Mutating a nanobody against a putative pterin-4-alpha-carbinolamine dehydratase

The target, a putative pterin-4-alpha-carbinolamine dehydratase from Gammaproteobacteria: MSLSERQCRPCEGGTERLPVERARKLLRQLEDWRMDADGLEIKRTFRIEGFSRVLDFINRLAWLSHRQGHHPDFRVFPGGCVVRYSTHAIGGLSENDFICAARLDRLARD

The starting nanobody, numbered sequentially along its chain: EVQLVESGGGVVQPGGSLRLSCVASRIAVRFHDMAWYRQTPGNQRDWLATIKSSGTLYYADSVKGRFTVSRDNAKNTVYLQMNSLRPEDTALYYCRDFHLSYWGQGTLVTVSS

The two are predicted to dock like this:
């Protein structure tokens, strides 16, 4: 099952952050996302022509985040949006971060 | 560029307490998600605690109930209060802006009798 077809799971007690090697393996299933040197965060910049299209992207991101129960940090500007996924409750990356990234990539194509 | 300076480490007996400080420059800690990590030689840094800009707090199970993260926005400082210290808490302690790939020199905590 591809990342974009998986569902995020709630981070409950005992959830551990992904080791860097596991995070790198998941990152290879994404194309335009970059991971920081310590394996704690992934980010992508979405370039979007048109301010109304940027707002549409933000609304779609909000909907995805609500459905998955997992939210990114993001920065909006007139030409796009920088999106960052991490799991603050475990101090690093979880599978949820990669699932959400893959789902967002699919939404951005529409 | 961002600087984070950890201090407050030292030698303490088991059961003792220490308060670590992390003074930030070039960022305002009140707008940032800040976290504490620690490291022993040959190992990756272990996450300990996060204070989000919202004030939400998260703790690793290994330190929950013993460690408390807080901040003083006026002093642009994040704190880690460590109580009931154990020998296994001996490590180099770092603070970090959760989103910036920057590590300071850290502050050494040694717990031994």
């Amino acid at each position: 099952m591809s990342l974009s077809e998986r569902q995020c799971r709630p981070c409950e007690g005992g959830t551990e952050r992904l080791p860097v090697e596991r995070a790198r393996k998941l990152l290879r299933q994404l194309e335009d996302w970059r991971m920081d040197a310590d394996g704690l965060e992934i980010k992508r910049t979405f370039r979007i022509e048109g301010f109304s299209r940027v707002l549409d992207f933000i609304n779609r991101l909000a909907w995805l985040s609500h459905r998955q129960g997992h939210h990114p940090d993001f920065r909006v500007f007139p030409g796009g949006c920088v999106v960052r996924y991490s799991t603050h409750a475990i101090g690093g990356l979880s599978e949820n971060d990669f699932i959400c990234a893959a789902r967002l990539d699919r939404l951005a194509r529409d | 560029e961002v600087q984070l300076v950890e201090s407050g480490g030292g030698v303490v007996q088991p059961g003792g307490s220490l308060r670590l400080s992390c003074v930030a420059s070039r960022i305002a800690v009140r707008f940032h998600d800040m976290a504490w990590y620690r490291q022993t030689p040959g190992n990756q840094r272990d996450w300990l605690a996060t204070i989000k800009s919202s004030g939400t707090l998260y703790y690793a199970d290994s330190v929950k109930g013993r460690f408390t993260v807080s901040r003083d926005n006026a002093k642009n400082t994040v704190y880690l209060q460590m109580n009931s210290l154990r020998p296994e808490d001996t490590a180099l302690y770092y603070c970090r802006d959760f989103h910036l790939s920057y590590w300071g020199q850290g502050t050494l905590v040694t717990v031994s009798s």

Every structure and binding effect described here is computed, not measured.

Round 1. Binder Tyr58, in CDR2, rests against target His88 and Ala89. If tyrosine 58 to valine went into the binder, would the complex be more or less stable? Result: Much less stable, by prediction. No reliable pose emerges, perhaps because valine is too short to cover this target loop. The starting design remains the current lead.

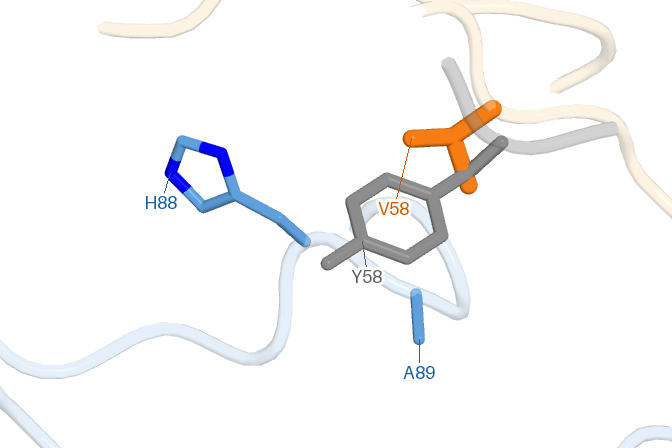
Tyrosine 58 to valine near target His88 and Ala89, with the old side chain gray, the new one orange and target residues blue. Dashes in these pictures mark polar contacts in a single prediction; a bond that most other predictions lack is treated as absent in the text.

Round 2. Tyrosine 58 to glutamate removes the ring beside target His88 and Ala89. In CDR3, arginine 96 to valine replaces a residue that pairs with target Asp36 and Asp38 and touches Leu40, while phenylalanine 98 to tyrosine alters one lying against Ser86, His88 and Gly91. How do these mutations rate for binding? Result: Very harmful, most likely. The binder finds no dependable placement. Lost packing and lost salt bridges are both plausible causes, and the set is dropped.

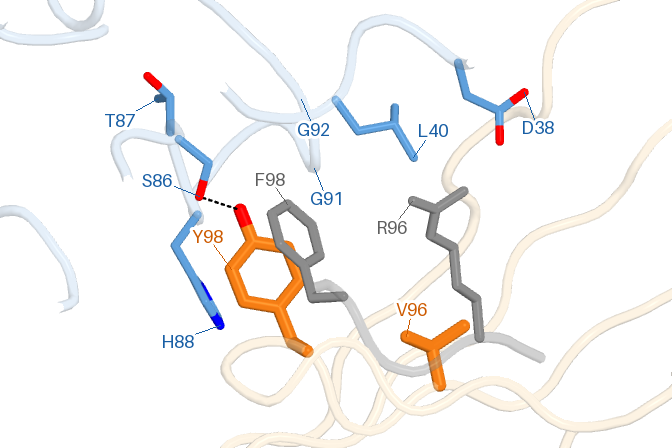
Phenylalanine 98 to tyrosine and arginine 96 to valine, with target Asp38, Leu40, His88 and neighbours.

Round 3. Binder Lys52, in CDR2, grazes target His88, and Arg96 pairs with Asp36 and Asp38. Would lysine 52 to methionine with arginine 96 to lysine make binding worse or better? Result: Neither, in the prediction. Met52 settles against His88. Lys96 keeps the Leu40 contact without the salt bridges, while binder Arg45 forms one with Asp38. Gains and losses may cancel, and the lead is unchanged.

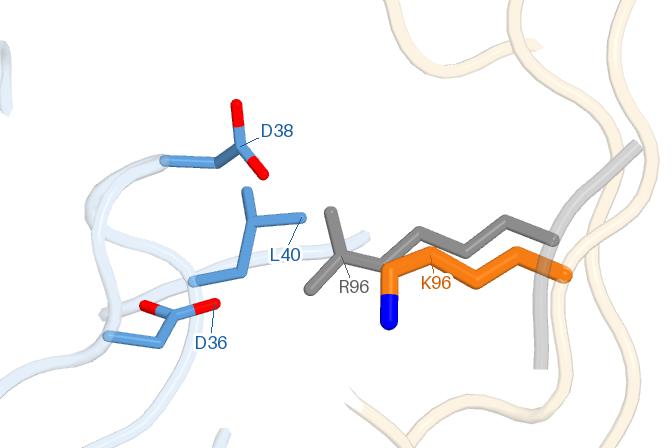
Arginine 96 to lysine beside target Asp36, Asp38 and Leu40.

Round 4. Binder Tyr58 and Phe98 both touch target His88. With tyrosine 58 to leucine and phenylalanine 98 to glutamate, would the complex be more or less stable? Result: Predicted to be far less stable, with no trustworthy pose. Two rings vanish, and a charge enters a spot where it may be costly to bury. Neither mutation is kept.

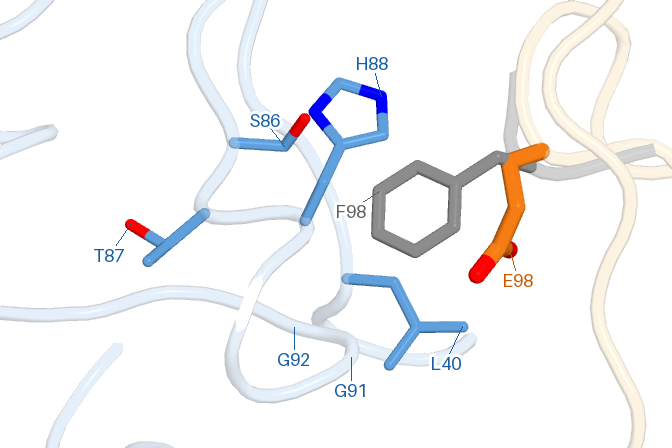
Phenylalanine 98 to glutamate, overlaid on the earlier pose near target Leu40, Ser86, His88 and Gly91.

Round 5. Binder Phe98 lies against the target's His88 loop, and His99 hydrogen-bonds to target Glu41 and Asp73. How does phenylalanine 98 to asparagine with histidine 99 to arginine rate? Result: Probably very harmful, and the pair is discarded. The complex cannot be modelled with confidence. Arginine would seem to suit two acidic partners, but it may fit poorly, or Asn98 may be too short.

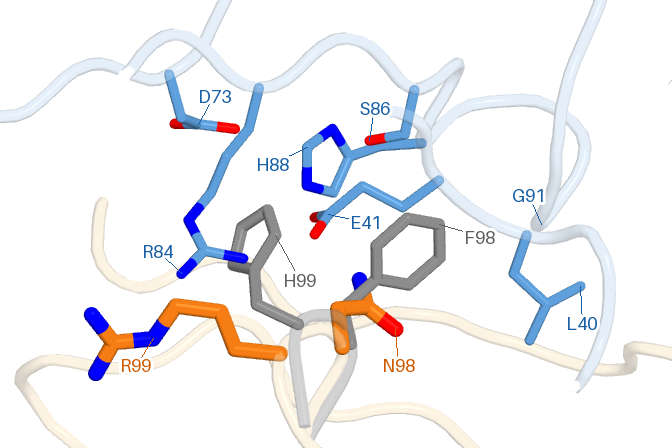
Histidine 99 to arginine and phenylalanine 98 to asparagine, overlaid on the earlier pose near target Glu41, Asp73 and His88.

Round 6. Binder Phe98 touches target Ser86, His88 and Gly91. Would phenylalanine 98 to glutamine alone make binding worse or better? Result: Better, by prediction, and this becomes the current lead. Gln98 lies against His88 and hydrogen-bonds to it through both its side chain and its backbone. The pose shifts: binder Tyr37 gains packing on Gly91, Gln44 reaches Ala37 and Asp38, and Asp33 escapes the like charge of target Asp73. Binder Arg45 lets go of Arg17, and Tyr58 of His88. A slimmer residue at 98 may permit this closer fit.

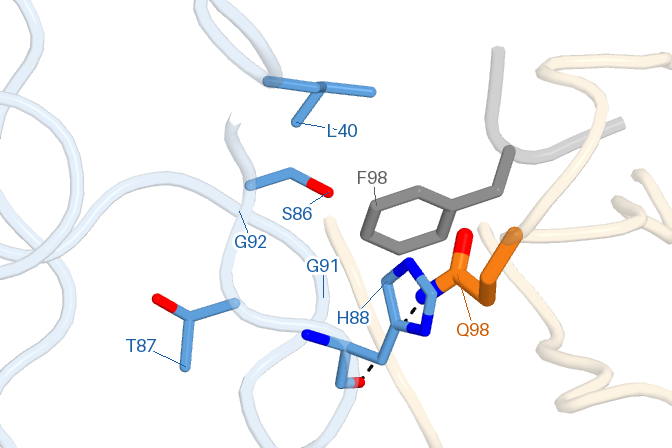
Phenylalanine 98 to glutamine among target Leu40, Ser86, Thr87, His88, Gly91 and Gly92.

Round 7. Binder Thr50, in CDR2, and Gln98 both hydrogen-bond to the backbone of target His88, while Leu100 only brushes Arg84. Would threonine 50 to lysine, glutamine 98 to tyrosine and leucine 100 to valine leave the complex more or less stable? Result: Far less stable, as modelled, so the lead stands. No convincing pose appears. Two larger side chains may crowd His88, though the effects cannot be separated.

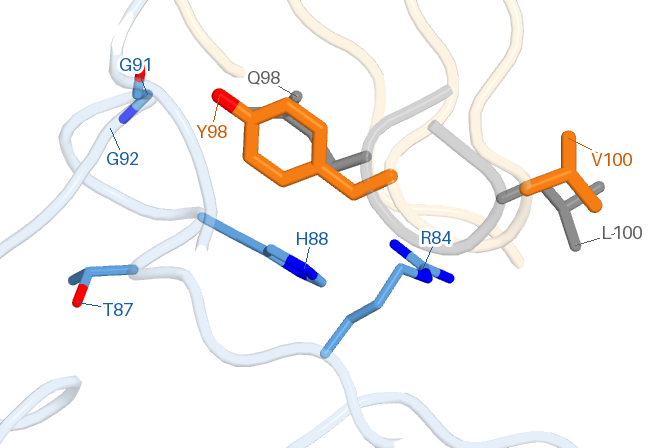
Glutamine 98 to tyrosine and leucine 100 to valine, overlaid on the earlier pose near target Arg84, His88 and Gly91.

Round 8. Binder Tyr58 now rests on target Ala89. His99 contacts Asp73, Arg84 and His88, and Ser101 hydrogen-bonds to Glu41 and Arg84. How do tyrosine 58 to valine, histidine 99 to asparagine and serine 101 to methionine rate together? Result: Very harmful, most likely, and none is kept. The binder's placement becomes uncertain. Val58 alone had this effect in round 1, so little can be learned about the other two.

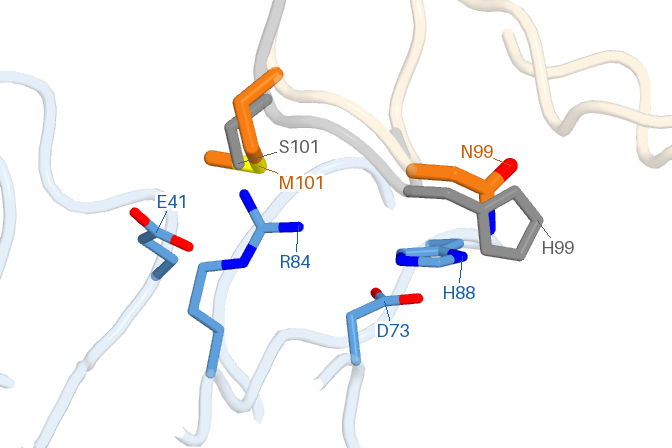
Histidine 99 to asparagine and serine 101 to methionine near target Glu41, Asp73, Arg84 and His88.

Round 9. Binder Asp33, in CDR1, touches target His88 and hydrogen-bonds to it. Would aspartate 33 to asparagine make binding worse or better? Result: Predicted to be much worse, with no reliable pose. The shape hardly changes, which suggests that the carboxylate itself matters, perhaps as a strong acceptor for the histidine. Asp33 stays.

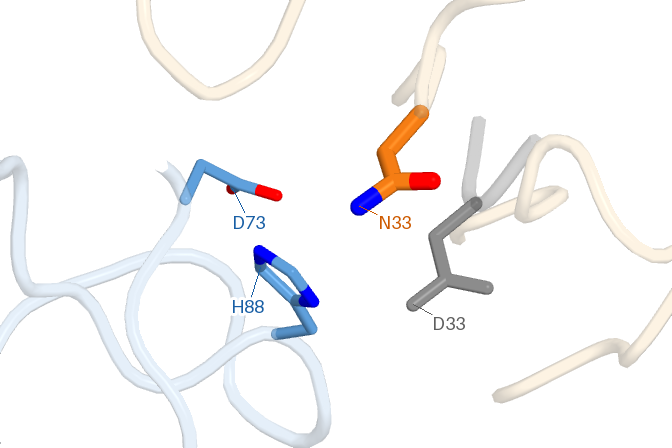
Aspartate 33 to asparagine near target Asp73 and His88.

Round 10. Binder Lys52 grazes target His88, Gln98 hydrogen-bonds to it, and His99 spans Asp73, Arg84 and His88. With lysine 52 to glutamine, glutamine 98 to histidine and histidine 99 to lysine, would the complex be more or less stable? Result: Less stable, by prediction, and the lead stands. Gln52 makes no lasting contact. His98 still touches His88 but no longer hydrogen-bonds to it. Residues 98 and 99 bond to Arg84 through their backbones, but Lys99 misses Asp73 and binder Ser101 loses its Arg84 bond. The thinner polar network may explain the decline.

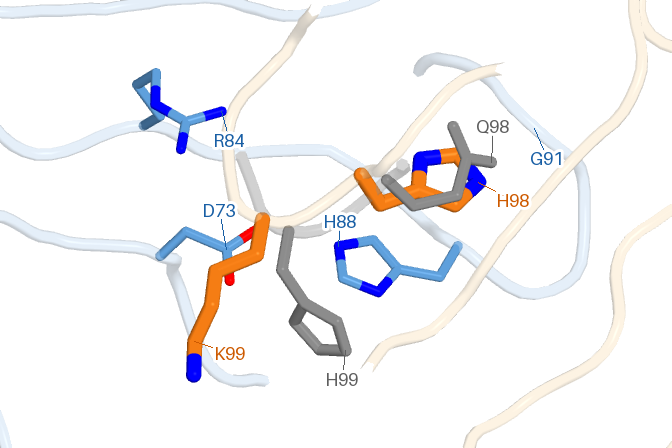
Glutamine 98 to histidine and histidine 99 to lysine with target Asp73, Arg84, His88 and Gly91.

Round 11. Binder Lys52 makes only glancing contact with target His88. How does lysine 52 to phenylalanine rate? Result: Very harmful, most likely, and it is dropped. No dependable pose is found. The lost contact is too slight to explain this, but a rigid ring may not fit where flexible methionine did.

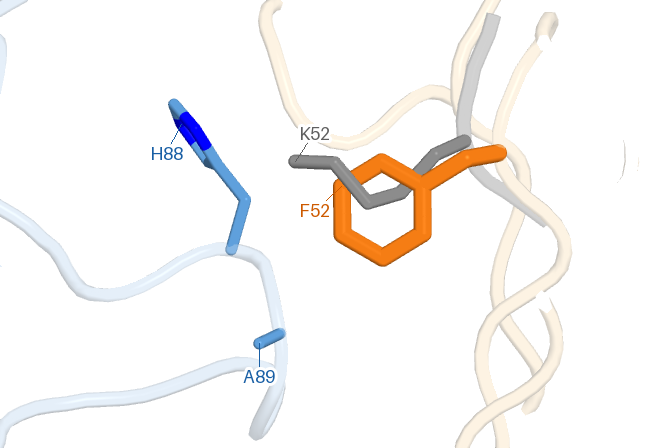
Lysine 52 to phenylalanine near target His88 and Ala89.

Round 12. Binder Tyr58 rests on target Ala89, Gln98 hydrogen-bonds to His88, and Leu100 brushes Arg84. Would tyrosine 58 to phenylalanine, glutamine 98 to leucine and leucine 100 to arginine make binding worse or better? Result: Better, as computed, and all three enter the current lead. Phe58 keeps the Ala89 contact and Arg100 stays peripheral. Leu98 lies against His88 without glutamine's hydrogen bonds, and binder Ser101 loses its bond to Arg84. No single mutation can be credited, but size seems to matter more than hydrogen bonding at 98.

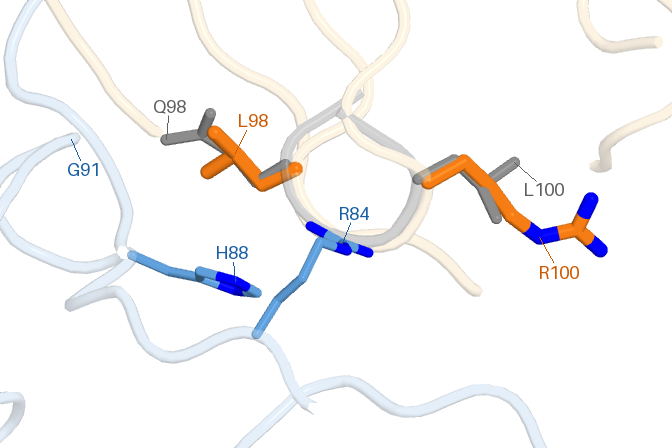
Glutamine 98 to leucine and leucine 100 to arginine near target Arg84, His88 and Gly91.

Round 13. Binder Thr56, in CDR2, has no lasting target contact, while Phe58 touches Ala89 and Leu98 touches His88. Would threonine 56 to lysine, phenylalanine 58 to asparagine and leucine 98 to phenylalanine leave the complex more or less stable? Result: Much less stable, in the prediction, so the lead stands. Lys56 stays clear of the target, Asn58 still reaches Ala89, and Phe98 regains Ser86 and Gly91. These contacts do not explain the fall, though earlier rounds favor a ring at 58 and less bulk at 98.

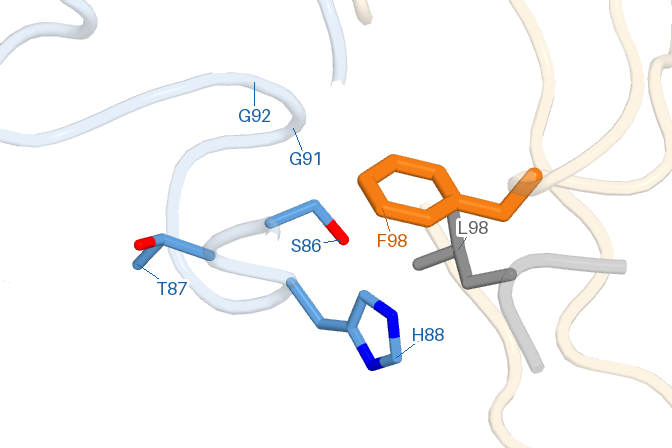
Leucine 98 to phenylalanine with target Ser86, Thr87, His88, Gly91 and Gly92.

Round 14. Binder Arg100 only skims target Arg84. How does arginine 100 to asparagine rate? Result: Neutral, most likely. Asn100 is just as marginal, suggesting that this side chain contributes little. The lead keeps Arg100.

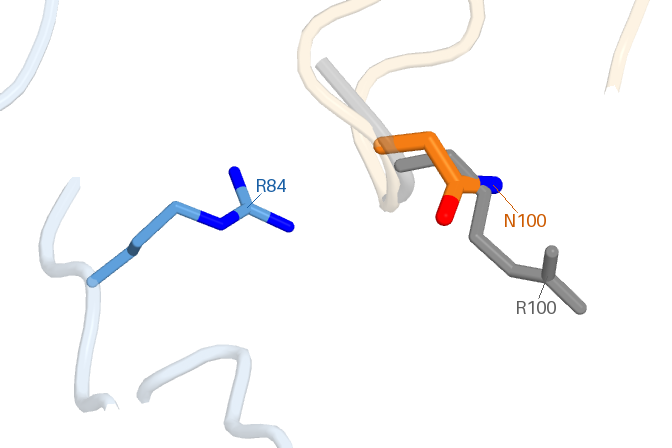
Arginine 100 to asparagine near target Arg84.

Round 15. Binder Asp33 still touches and hydrogen-bonds to target His88. Would aspartate 33 to glycine make binding worse or better? Result: Far worse, by prediction, with no credible pose. Glycine removes the side chain altogether and may loosen the loop. Together with round 9, this points to the carboxylate as an anchor, and it is retained.

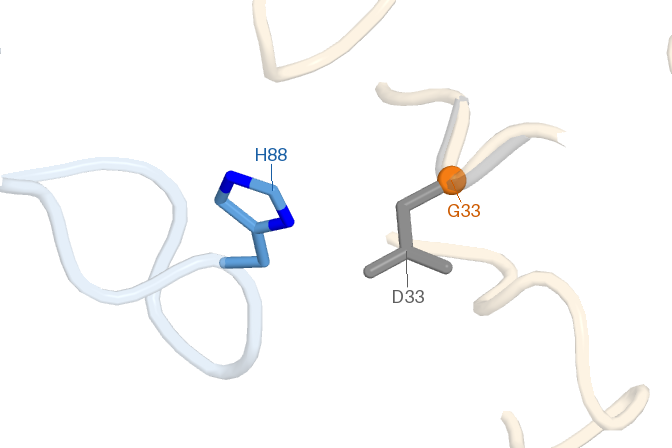
Aspartate 33 to glycine, overlaid on the earlier pose beside target His88.

Round 16. Binder Arg96 now forms a salt bridge with target Glu41, and Arg100 skims Arg84. With arginine 96 to lysine and arginine 100 to leucine, would the complex be more or less stable? Result: Predicted to be more stable, and both join the current lead. Lys96 keeps the salt bridge and Leu100 remains marginal, so the contacts do not explain the gain. Lysine may suit the shifted pose better than the one in round 3, but neither mutation is tested alone.

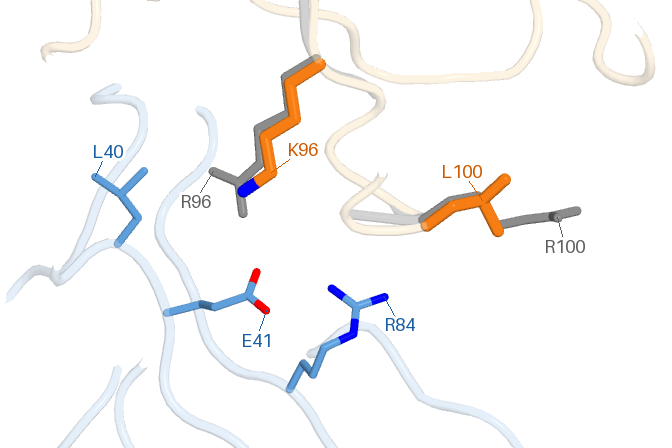
Arginine 96 to lysine and arginine 100 to leucine near target Leu40, Glu41 and Arg84.

Round 17. Binder Leu98 lies against target His88. How does leucine 98 to tyrosine rate? Result: Harmful, most likely, so Leu98 stays. Tyr98 still touches His88 and adds hydrogen bonds to it and to Arg84, but binder His99 loses its packing on His88. The large ring may disturb its neighbour more than the new bonds repay.

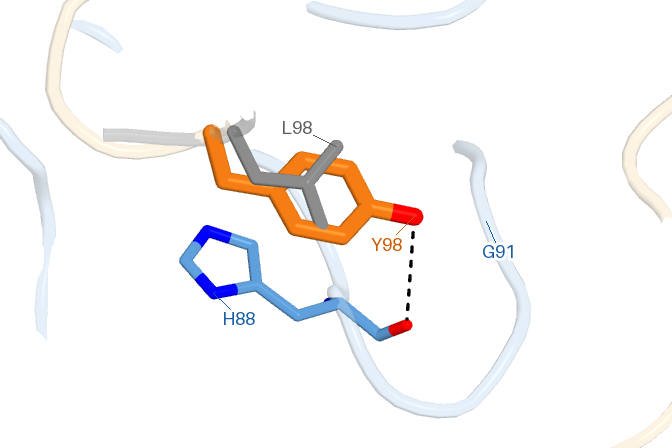
Leucine 98 to tyrosine beside target His88 and Gly91.

Round 18. Binder Ser101, in CDR3, hydrogen-bonds to target Glu41 and touches Arg84. Would serine 101 to threonine make binding worse or better? Result: Much worse, as modelled, and it is not kept. Thr101 still touches Arg84, but both its Glu41 bond and the salt bridge from binder Lys96 disappear. One extra methyl group seems enough to upset this polar cluster.

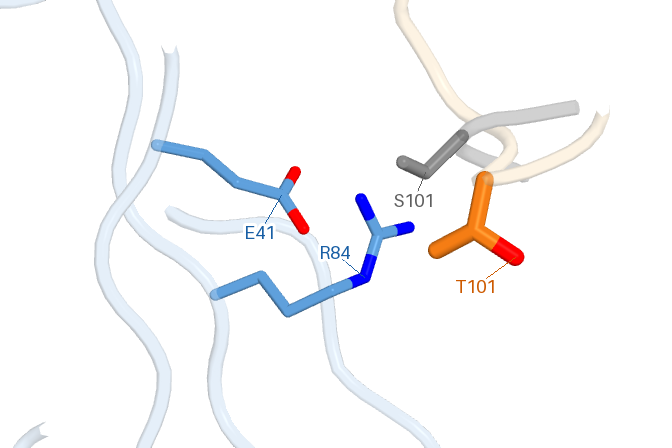
Serine 101 to threonine with target Glu41 and Arg84.

The best design overall is the lead from round 16: EVQLVESGGGVVQPGGSLRLSCVASRIAVRFHDMAWYRQTPGNQRDWLATIKSSGTLFYADSVKGRFTVSRDNAKNTVYLQMNSLRPEDTALYYCKDLHLSYWGQGTLVTVSS

It differs from the start by tyrosine 58 to phenylalanine, arginine 96 to lysine and phenylalanine 98 to leucine. Its interface is modelled with confidence, and its predicted binding is far better.

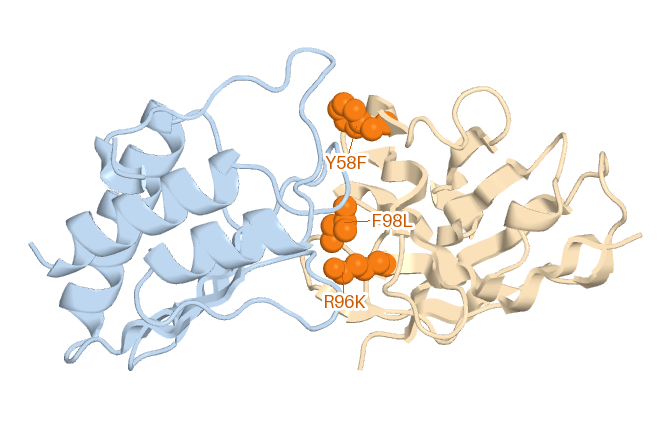
The final complex, with the target pale blue, the binder pale orange and side chains that differ from the start as orange spheres.

The predictions favor a binder that surrounds the target loop from His88 to Gly91. His88 takes the carboxylate of binder Asp33, a hydrogen bond to its backbone from Thr50, and a medium-sized side chain at 98, leucine or glutamine. Target Ala89 is best covered by an aromatic ring at 58. Beside this loop, binder His99 reaches target Asp73 and Arg84, while a positive residue at 96 and a small serine at 101 hold Glu41. Binder Thr50 and His99 are only ever replaced in combinations, so the case for them is less firm.

The binder's framework completes the modelled interface, though it is never mutated here. Trp47 covers target Ala89 to Gly91, Tyr37 and Trp103 meet Leu40, and Gln44 and Arg45 engage Asp38. Binder position 100 appears tolerant. The predictions argue against removing the charge at 33, losing the ring at 58, placing phenylalanine at 52 or a large ring at 98, and enlarging Ser101 even by a methyl group.